Designing a binder for a type VII secretion target

A tyrosine, ringed and tipped with a hydroxyl, stands out among the leucines, valines and alanines of a largely helical site. The site belongs to a type VII secretion target from Micromonosporaceae, possibly one domain of the full protein. All structures and outcomes here are computed, with a model's view of the interface taking the place of an experiment.

Target sequence: METQVDPAVLDAAAGKCGDLGQRLGQAVAAVQPDSRAAVAGLGSGFLLRSALERVLASRVDEFGKFERYLGKVGEALTATAADYRRSDEVSADRFAFLREG

Starting binder: MAKKKKKKLSEVAKELEKAGTFSVEDMNEGEEIFDEAQKESVKRLKALKKIVKKKAKKNDDKSDKYLKILEELEDNEDFDKDIFEEYMDLFV

Modelled complex:
Amino acid sequence: METQVDPAVLDAAAGKCGDLGQRLGQAVAAVQPDSRAAVAGLGSGFLLRSALERVLASRVDEFGKFERYLGKVGEALTATAADYRRSDEVSADRFAFLREG
Amino acid sequence: MAKKKKKKLSEVAKELEKAGTFSVEDMNEGEEIFDEAQKESVKRLKALKKIVKKKAKKNDDKSDKYLKILEELEDNEDFDKDIFEEYMDLFV
């Protein structure tokens, strides 16, 4: 489409990227300690504990990459919205100037 | 957020590329990161749940502990699924 998207839509999308990033961090921080504590209480679950720890470590790595990517997308969306608002302001100023002239 | 006003991923990607704030290479990298995170989360949690369920059936005196671990894994699955679905709704 040749008409640009409403900057507010882009800012809302950036906000959602931020929300998702926070939730990814929560998924890593909040659940892992509980699972480890429950496994530690088993005593005979060394192999299960090792398997759980490997899964959780891999999850930390993958979610960390995803969180960083979401931050990058959010910054791009915010920058794009700002660019569109600047373009709108320039157009509005030129129209107001011509009307006054 | 299954009924978002957002267009498909290609529409958001088009706006970012058009504005020059995000390259095609950045978009391809992100798609790989998302796909890998989703696949590994689902695959690994599902496999671990099967192991825990088998141990819970096998050990009546530790059943409460195994069920607690299973709840945590199911919570992880639900949480991950929600995050991935919300990302897809934003971009697809």

That tyrosine is target Y69. The binder has 92 residues and three helices. Every swap is made in the binder, and each trial is compared with the running best, initially the starting design.

Trial 1. In what direction, if any, would G30Y/I83V move predicted binding?

Result: Sharply downward. Binder G30 in helix 2 grazes target Y69, while I83 in helix 3 rests against target L20, R23 and L24. The variant has no reliable placement. A bulky ring may crowd the first spot, or the shorter valine may underfill the second.

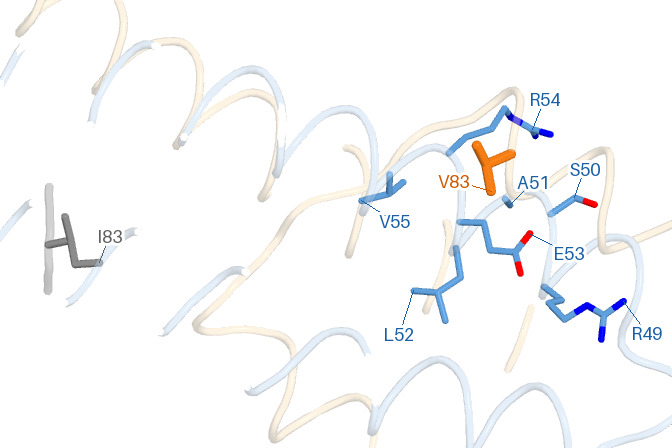
I83V with the variant overlaid on the earlier pose, showing target R49 through V55; close-ups have the old side chain gray, the new one orange and target residues blue. Dashes in these pictures mark polar contacts in a single prediction; a bond that most other predictions lack is treated as absent in the text.

Trial 2. What does S63A/Y66F do to modelled binding?

Result: It impairs binding severely. In binder helix 3, S63 has no lasting contact and Y66 leans on target L42. Each swap merely removes a hydroxyl, yet the model cannot settle on a complex. The contacts do not explain why.

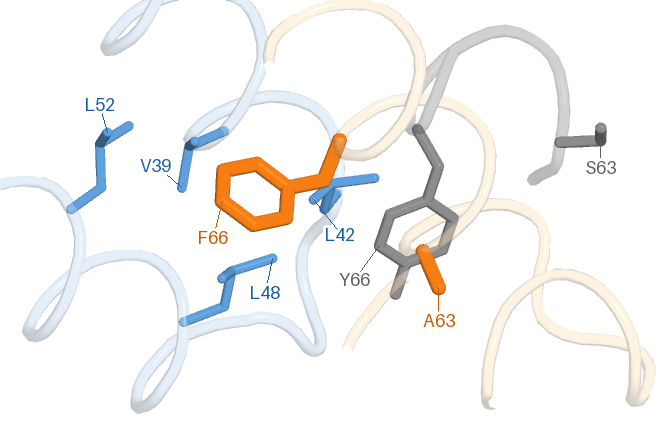
Y66F and S63A overlaid on the earlier pose, with target V39, L42, L48 and L52.

Trial 3. Is M1K/G30V predicted to make the binder stick better?

Result: No, it makes binding much worse, and the docking becomes uncertain. Binder M1, at the chain's tip, has no steady partner, so suspicion falls on G30. Both its replacements add bulk beside target Y69, where room may be scarce, though neither is tested alone.

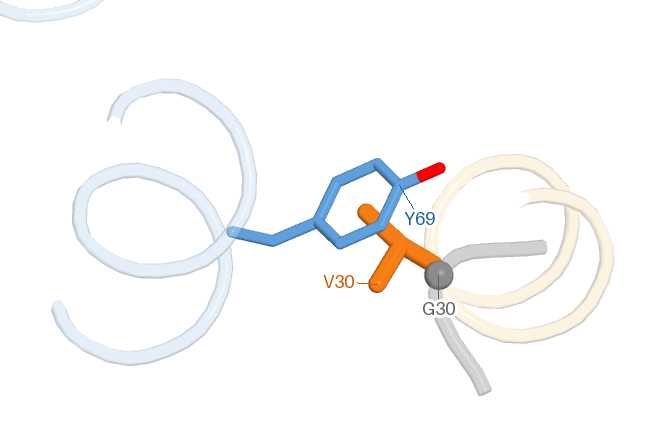
G30V overlaid on the earlier pose, with target Y69.

Trial 4. Does E15R/D26L/E86Q cost anything in predicted binding?

Result: Yes, a great deal. Binder E15 in helix 1 touches target V5 and hydrogen-bonds to target Y84. Binder D26 in helix 2 and E86 in helix 3 form salt bridges with target K72 and R23, respectively. Removing all three acids leaves no dependable pose, perhaps because both charge pairs disappear together.

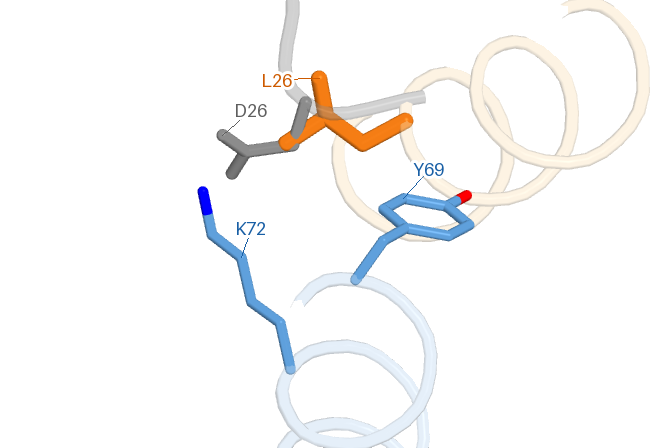
D26L overlaid on the earlier pose, with target Y69 and K72.

Trial 5. Which way, if any, would F22M/L90R shift computed binding?

Result: Far downward. The ring of binder F22, in the loop after helix 1, lies against target Y69, K72, V73 and A76. Methionine keeps all but Y69. Near the binder's end, L90 meets target A13 and K16, whereas arginine finds no stable partner, possibly repelled by that lysine. The pose shifts, and binder R44 and K62 also lose contacts.

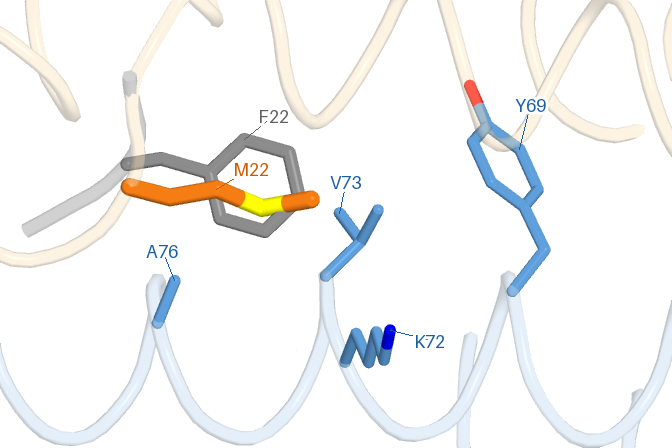
F22M with target Y69, K72, V73 and A76.

Trial 6. How does F22R/E36K affect predicted binding?

Result: It weakens binding greatly, leaving no trustworthy arrangement. Binder E36 in helix 2 sits near the like-charged target E62, so lysine looks reasonable there. However, F22R puts a positive charge on a mostly nonpolar patch beside target K72, which may outweigh any benefit.

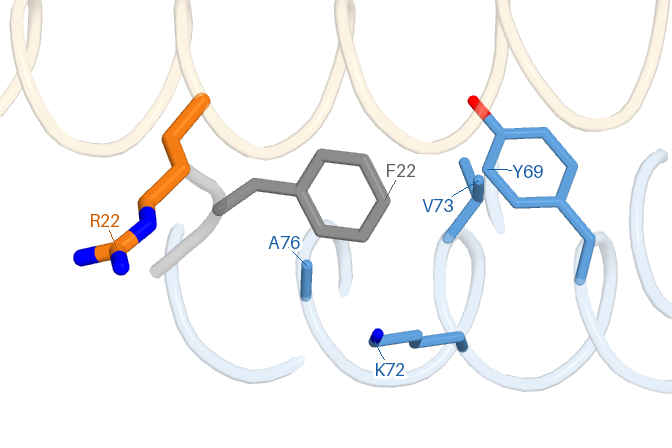
F22R overlaid on the earlier pose, with target Y69, K72, V73 and A76.

Trial 7. Would K4V/D26P give the binder a better predicted grip?

Result: No, a far poorer one, with no clear docking. Binder K4 in the leading loop has no regular contact. Proline at 26 removes the acid paired with target K72 and restricts the backbone of helix 2. Losing that acid is a plausible cause, shared with trial 4.

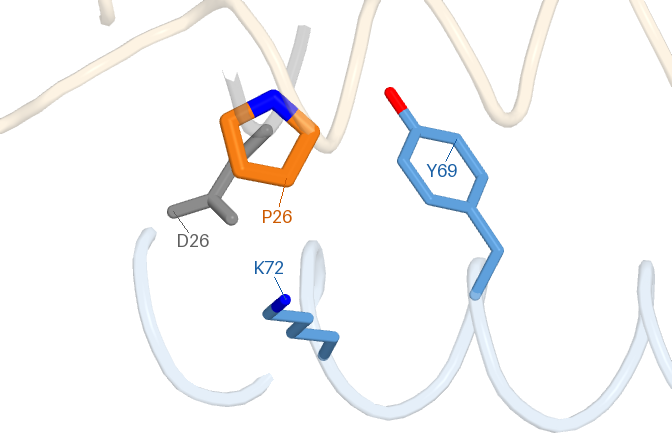
D26P overlaid on the earlier pose, with target Y69 and K72.

Trial 8. Is any modelled binding sacrificed with I33V/R44K/K62Q?

Result: Yes, binding is lost, though less drastically. In binder helix 2, valine at 33 still meets target K65 and F66, while lysine at 44 keeps target V55 but drops the hydrogen bond to S58. In binder helix 3, glutamine at 62 touches target L42 without the old hydrogen bond to its backbone. Binder F84 also loses target F63. These small losses may add up, despite new polar contacts elsewhere.

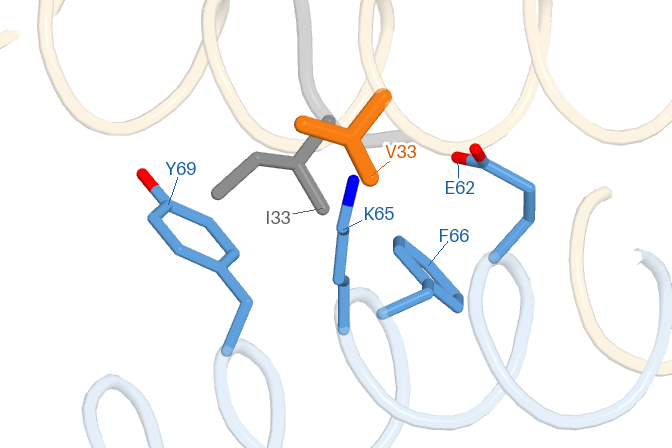
I33V with target E62, K65, F66 and Y69.

Trial 9. In what direction, if any, does F34M/V52R/Y66H take predicted binding?

Result: Steeply downward, and the binder adopts a different pose. In helix 2, methionine at 34 reaches target F63 as well as F66. Binder V52 skims target L48, but its arginine replacement pairs with target D83, far along the site. Histidine at binder 66 loses target L42. Polar groups probably suit this leucine patch poorly.

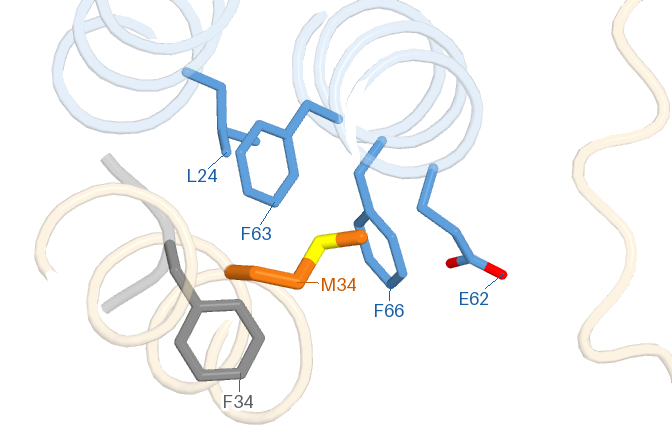
F34M with the old binder overlaid on the new pose, showing target L24, E62, F63 and F66.

Trial 10. What effect does A19S/D82E have on computed binding?

Result: It leaves binding about unchanged. In binder helix 1, serine at 19 only brushes target T80, where alanine sat snugly. In helix 3, the longer acid at 82 gains a salt bridge with target R23. The effects may cancel, or both may be small. The starting design remains the running best.

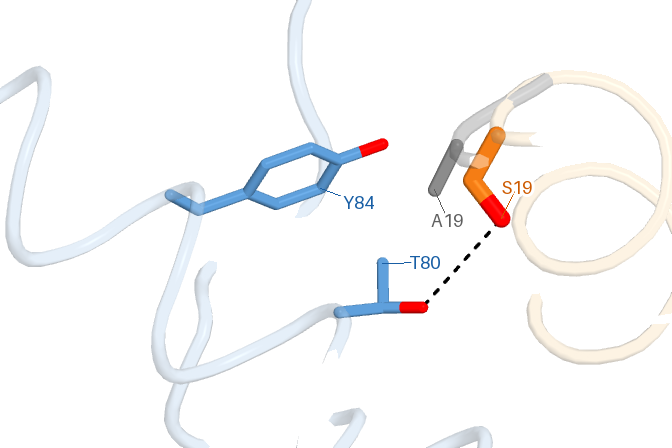
A19S with target T80 and Y84.

Trial 11. Should E15R/N76D/F84Q make the binder hold more tightly in the model?

Result: No, it makes binding worse. Arginine at binder 15 loses target V5 and Y84. In helix 3, aspartate at 76 gains a salt bridge with target R59 but leaves V31, and glutamine at 84 gives up the ring's contacts with target F63 and F66. One new charge pair apparently cannot repay these losses.

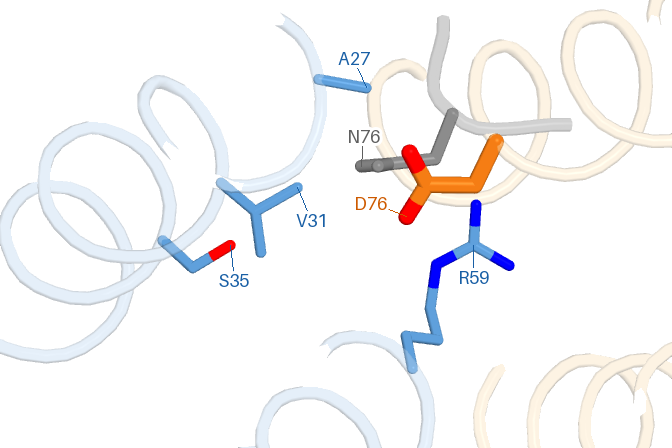
N76D with target A27, V31, S35 and R59.

Trial 12. Does L9K/R44P/K62E carry a cost in predicted binding?

Result: No cost; binding roughly holds, and the running best is unchanged. Binder loop position 9 has no steady contact either way. Proline at 44 loses target S58 and scarcely reaches V55, while glutamate at 62 rests on target L42 without the hydrogen bond. Binder S41 newly meets target S58 and R59, perhaps compensating. The two hydrogen bonds lost here and in trial 8 therefore look dispensable.

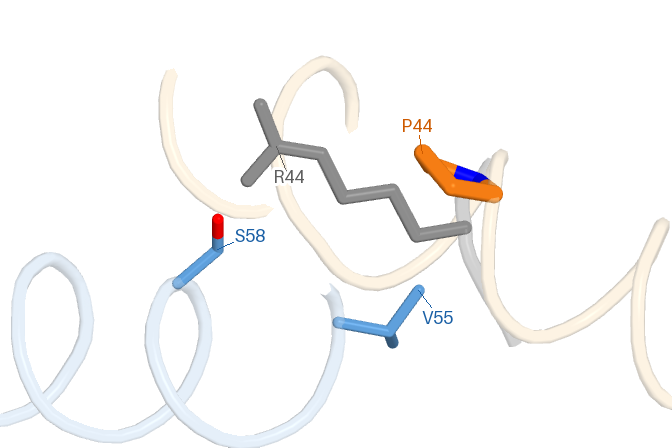
R44P with target V55 and S58.

Trial 13. Where, if anywhere, would E15A/N76Q/F79I move modelled binding?

Result: A long way downward, with no credible pose. Alanine at binder 15 cannot hydrogen-bond to target Y84. In helix 3, N76 lies against target V31 and R59, and F79 against target R23 and A27. Reshaping both neighbors may spoil the fit, but no single swap can be blamed.

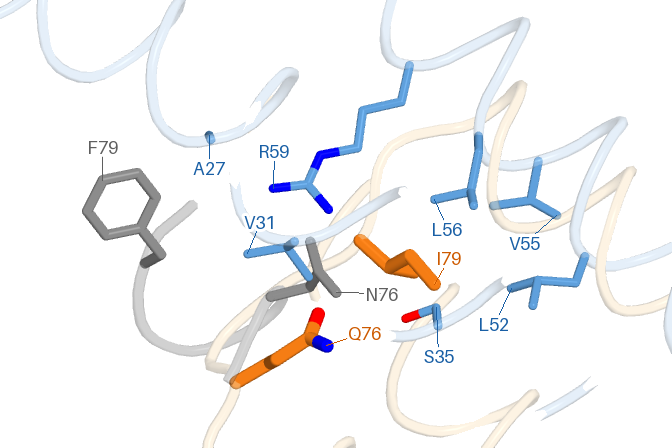
N76Q and F79I overlaid on the earlier pose, with target residues including A27, V31 and R59.

Trial 14. What does E15A/E29P do to predicted binding?

Result: It impairs binding heavily, and the placement is again unresolved. Binder E29 only grazes target K72, but it lies in helix 2, where proline removes a backbone hydrogen-bond donor. A distorted helix could matter more than the lost bond from binder E15 to target Y84.

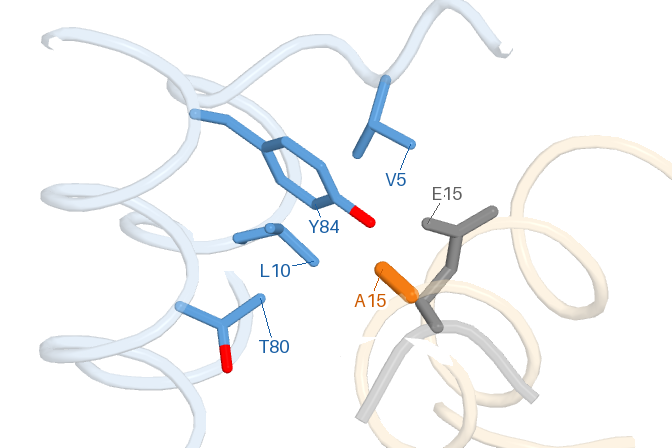
E15A with target V5, L10, T80 and Y84.

Trial 15. Does K18D/E29D/N76S improve the binder's computed hold?

Result: No, it makes it far worse, and no convincing complex emerges. Binder K18 in helix 1 lightly touches target T3 and Y84, E29 skims target K72, and N76 meets target V31 and R59. All three replacements are shorter and tend to favor helices only weakly, which may matter more than these modest contacts.

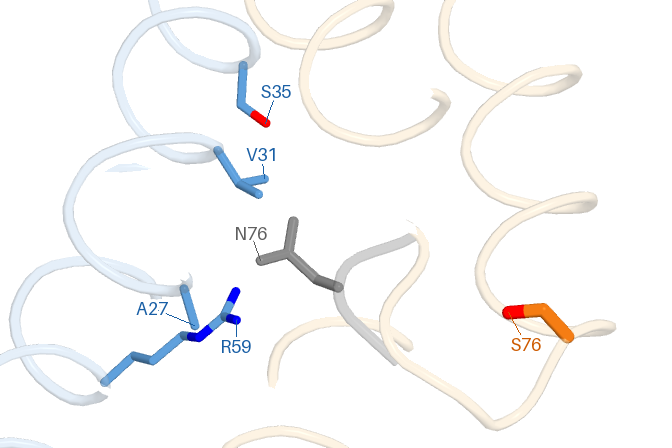
N76S overlaid on the earlier pose, with target A27, V31, S35 and R59.

Trial 16. Does M27L/Y66F/E72K cost anything in predicted binding?

Result: No, it gains binding and becomes the running best. In binder helix 3, E72 faced the like-charged target D34; lysine forms a salt bridge there and touches target V31. Phenylalanine at binder 66 extends from target L42 to A38, V39 and L48, a nonpolar patch suited to a ring without a hydroxyl. Leucine at 27 in helix 2 grazes target Y69, as methionine did. Y66F also appears in trial 2, with the opposite outcome, so the credit belongs to the combination.

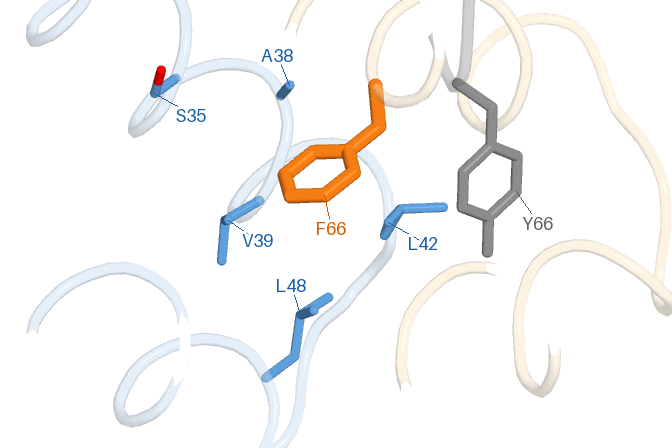
Y66F with target S35, A38, V39, L42 and L48.

Trial 17. In what direction, if any, would R44E/L48M move predicted binding?

Result: Sharply downward. Binder R44 now sits near target R54, so reversing its charge seems sensible, but glutamate forms no salt bridge and keeps only target V55. Methionine at 48, also in helix 2, retains target A51, L52 and V55. Elsewhere, binder L16, F34 and F66 lose target T80, F66 and A38, respectively. This suggests a wider loosening that the local contacts do not explain.

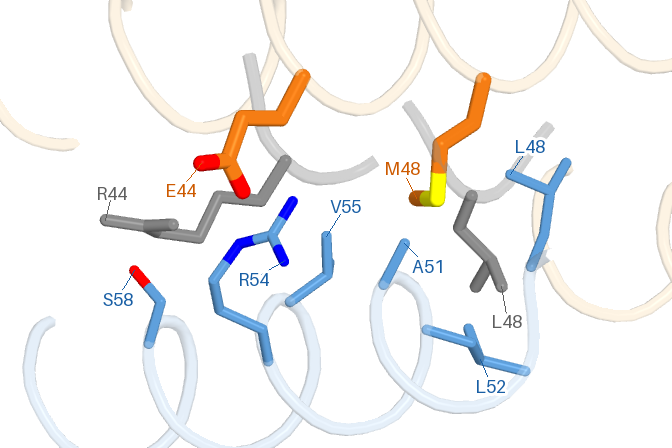
L48M and R44E with target L48, A51, L52, R54, V55 and S58.

Trial 18. What does E40K/D80E do to modelled binding?

Result: It enhances binding, and both swaps join the running best. Binder E40 in helix 2 lay against target E62, another acid, and lysine makes that pairing a salt bridge. In helix 3, glutamate at 80 keeps the bridge to target R59 and the contact with F63, while its extra carbon extends it to target L24. Binder S41 and L73 also engage target R59. Either swap, or both, may drive the gain.

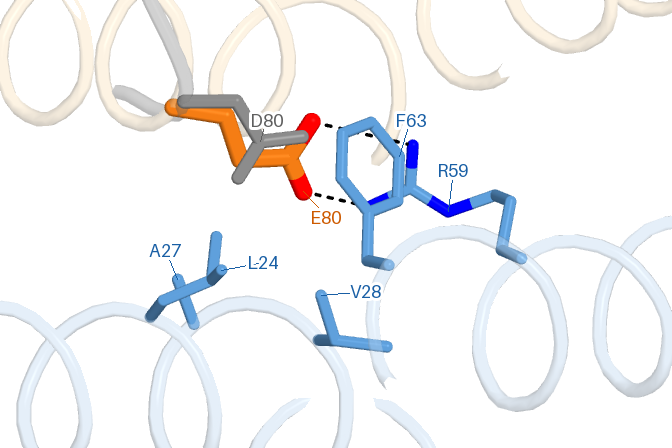
D80E with target L24, A27, V28, R59 and F63.

Trial 19. Is E15A/N76Y expected to make the binder stick better?

Result: No, binding stays roughly where it was, and neither swap is kept. Alanine at binder 15 still touches target Y84 but loses the hydrogen bond, along with target Q4 and V5. Tyrosine at binder 76 trades a hydrogen bond to the backbone of target A27 for side-chain contact with A27 and V31. E15 thus appears replaceable, at least in this setting.

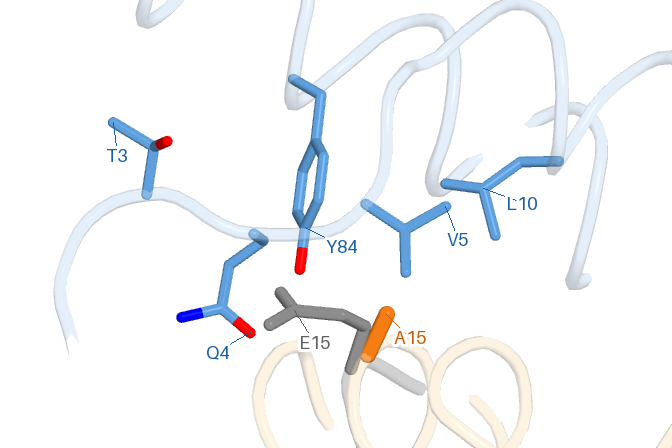
E15A with target T3, Q4, V5, L10 and Y84.

The overall best is the design from trial 18, carrying M27L/E40K/Y66F/E72K/D80E. It is predicted to bind better than the start, and its interface is modelled with confidence.

Final binder: MAKKKKKKLSEVAKELEKAGTFSVEDLNEGEEIFDEAQKKSVKRLKALKKIVKKKAKKNDDKSDKFLKILEKLEDNEDFEKDIFEEYMDLFV

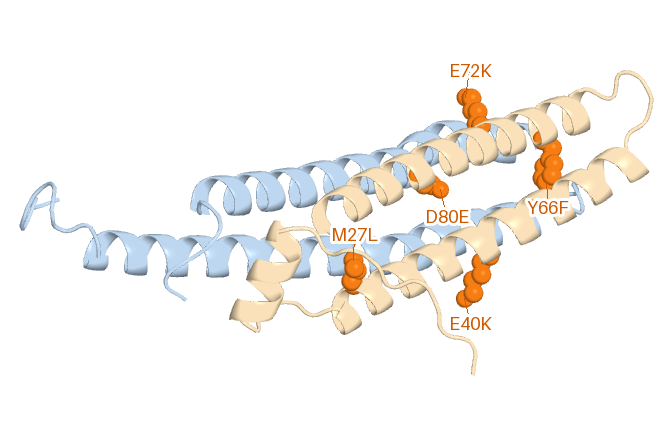
The whole final complex, with the target pale blue, the binder pale orange and side chains that differ from the start as orange spheres.

The predictions favor broad nonpolar coverage of this target's helices. Binder F22, I33, F34, F84, Y87 and F91 cover the stretch holding target F63, F66, Y69 and V73. Binder L48, V52, F66 and I69 supply hydrophobic side chains around target L42, L48 and L52, while binder I83 and L90 cover target L20, L24 and K16.

Around this core, the predictions favor complementary charges: lysines at binder 40 and 72 for target E62 and D34, and glutamates at binder 80 and 86 for target R59 and for K16 and R23. A new salt bridge does not guarantee a gain, especially when nonpolar contact is lost with it.

Since every swap is tested alongside others, the cautions are inferences. The predictions argue against bulk at binder 30, loss of the acid at 26, proline early in helix 2, and polar or charged replacements for the hydrophobic side chains at 22, 52, 66, 84 and 90.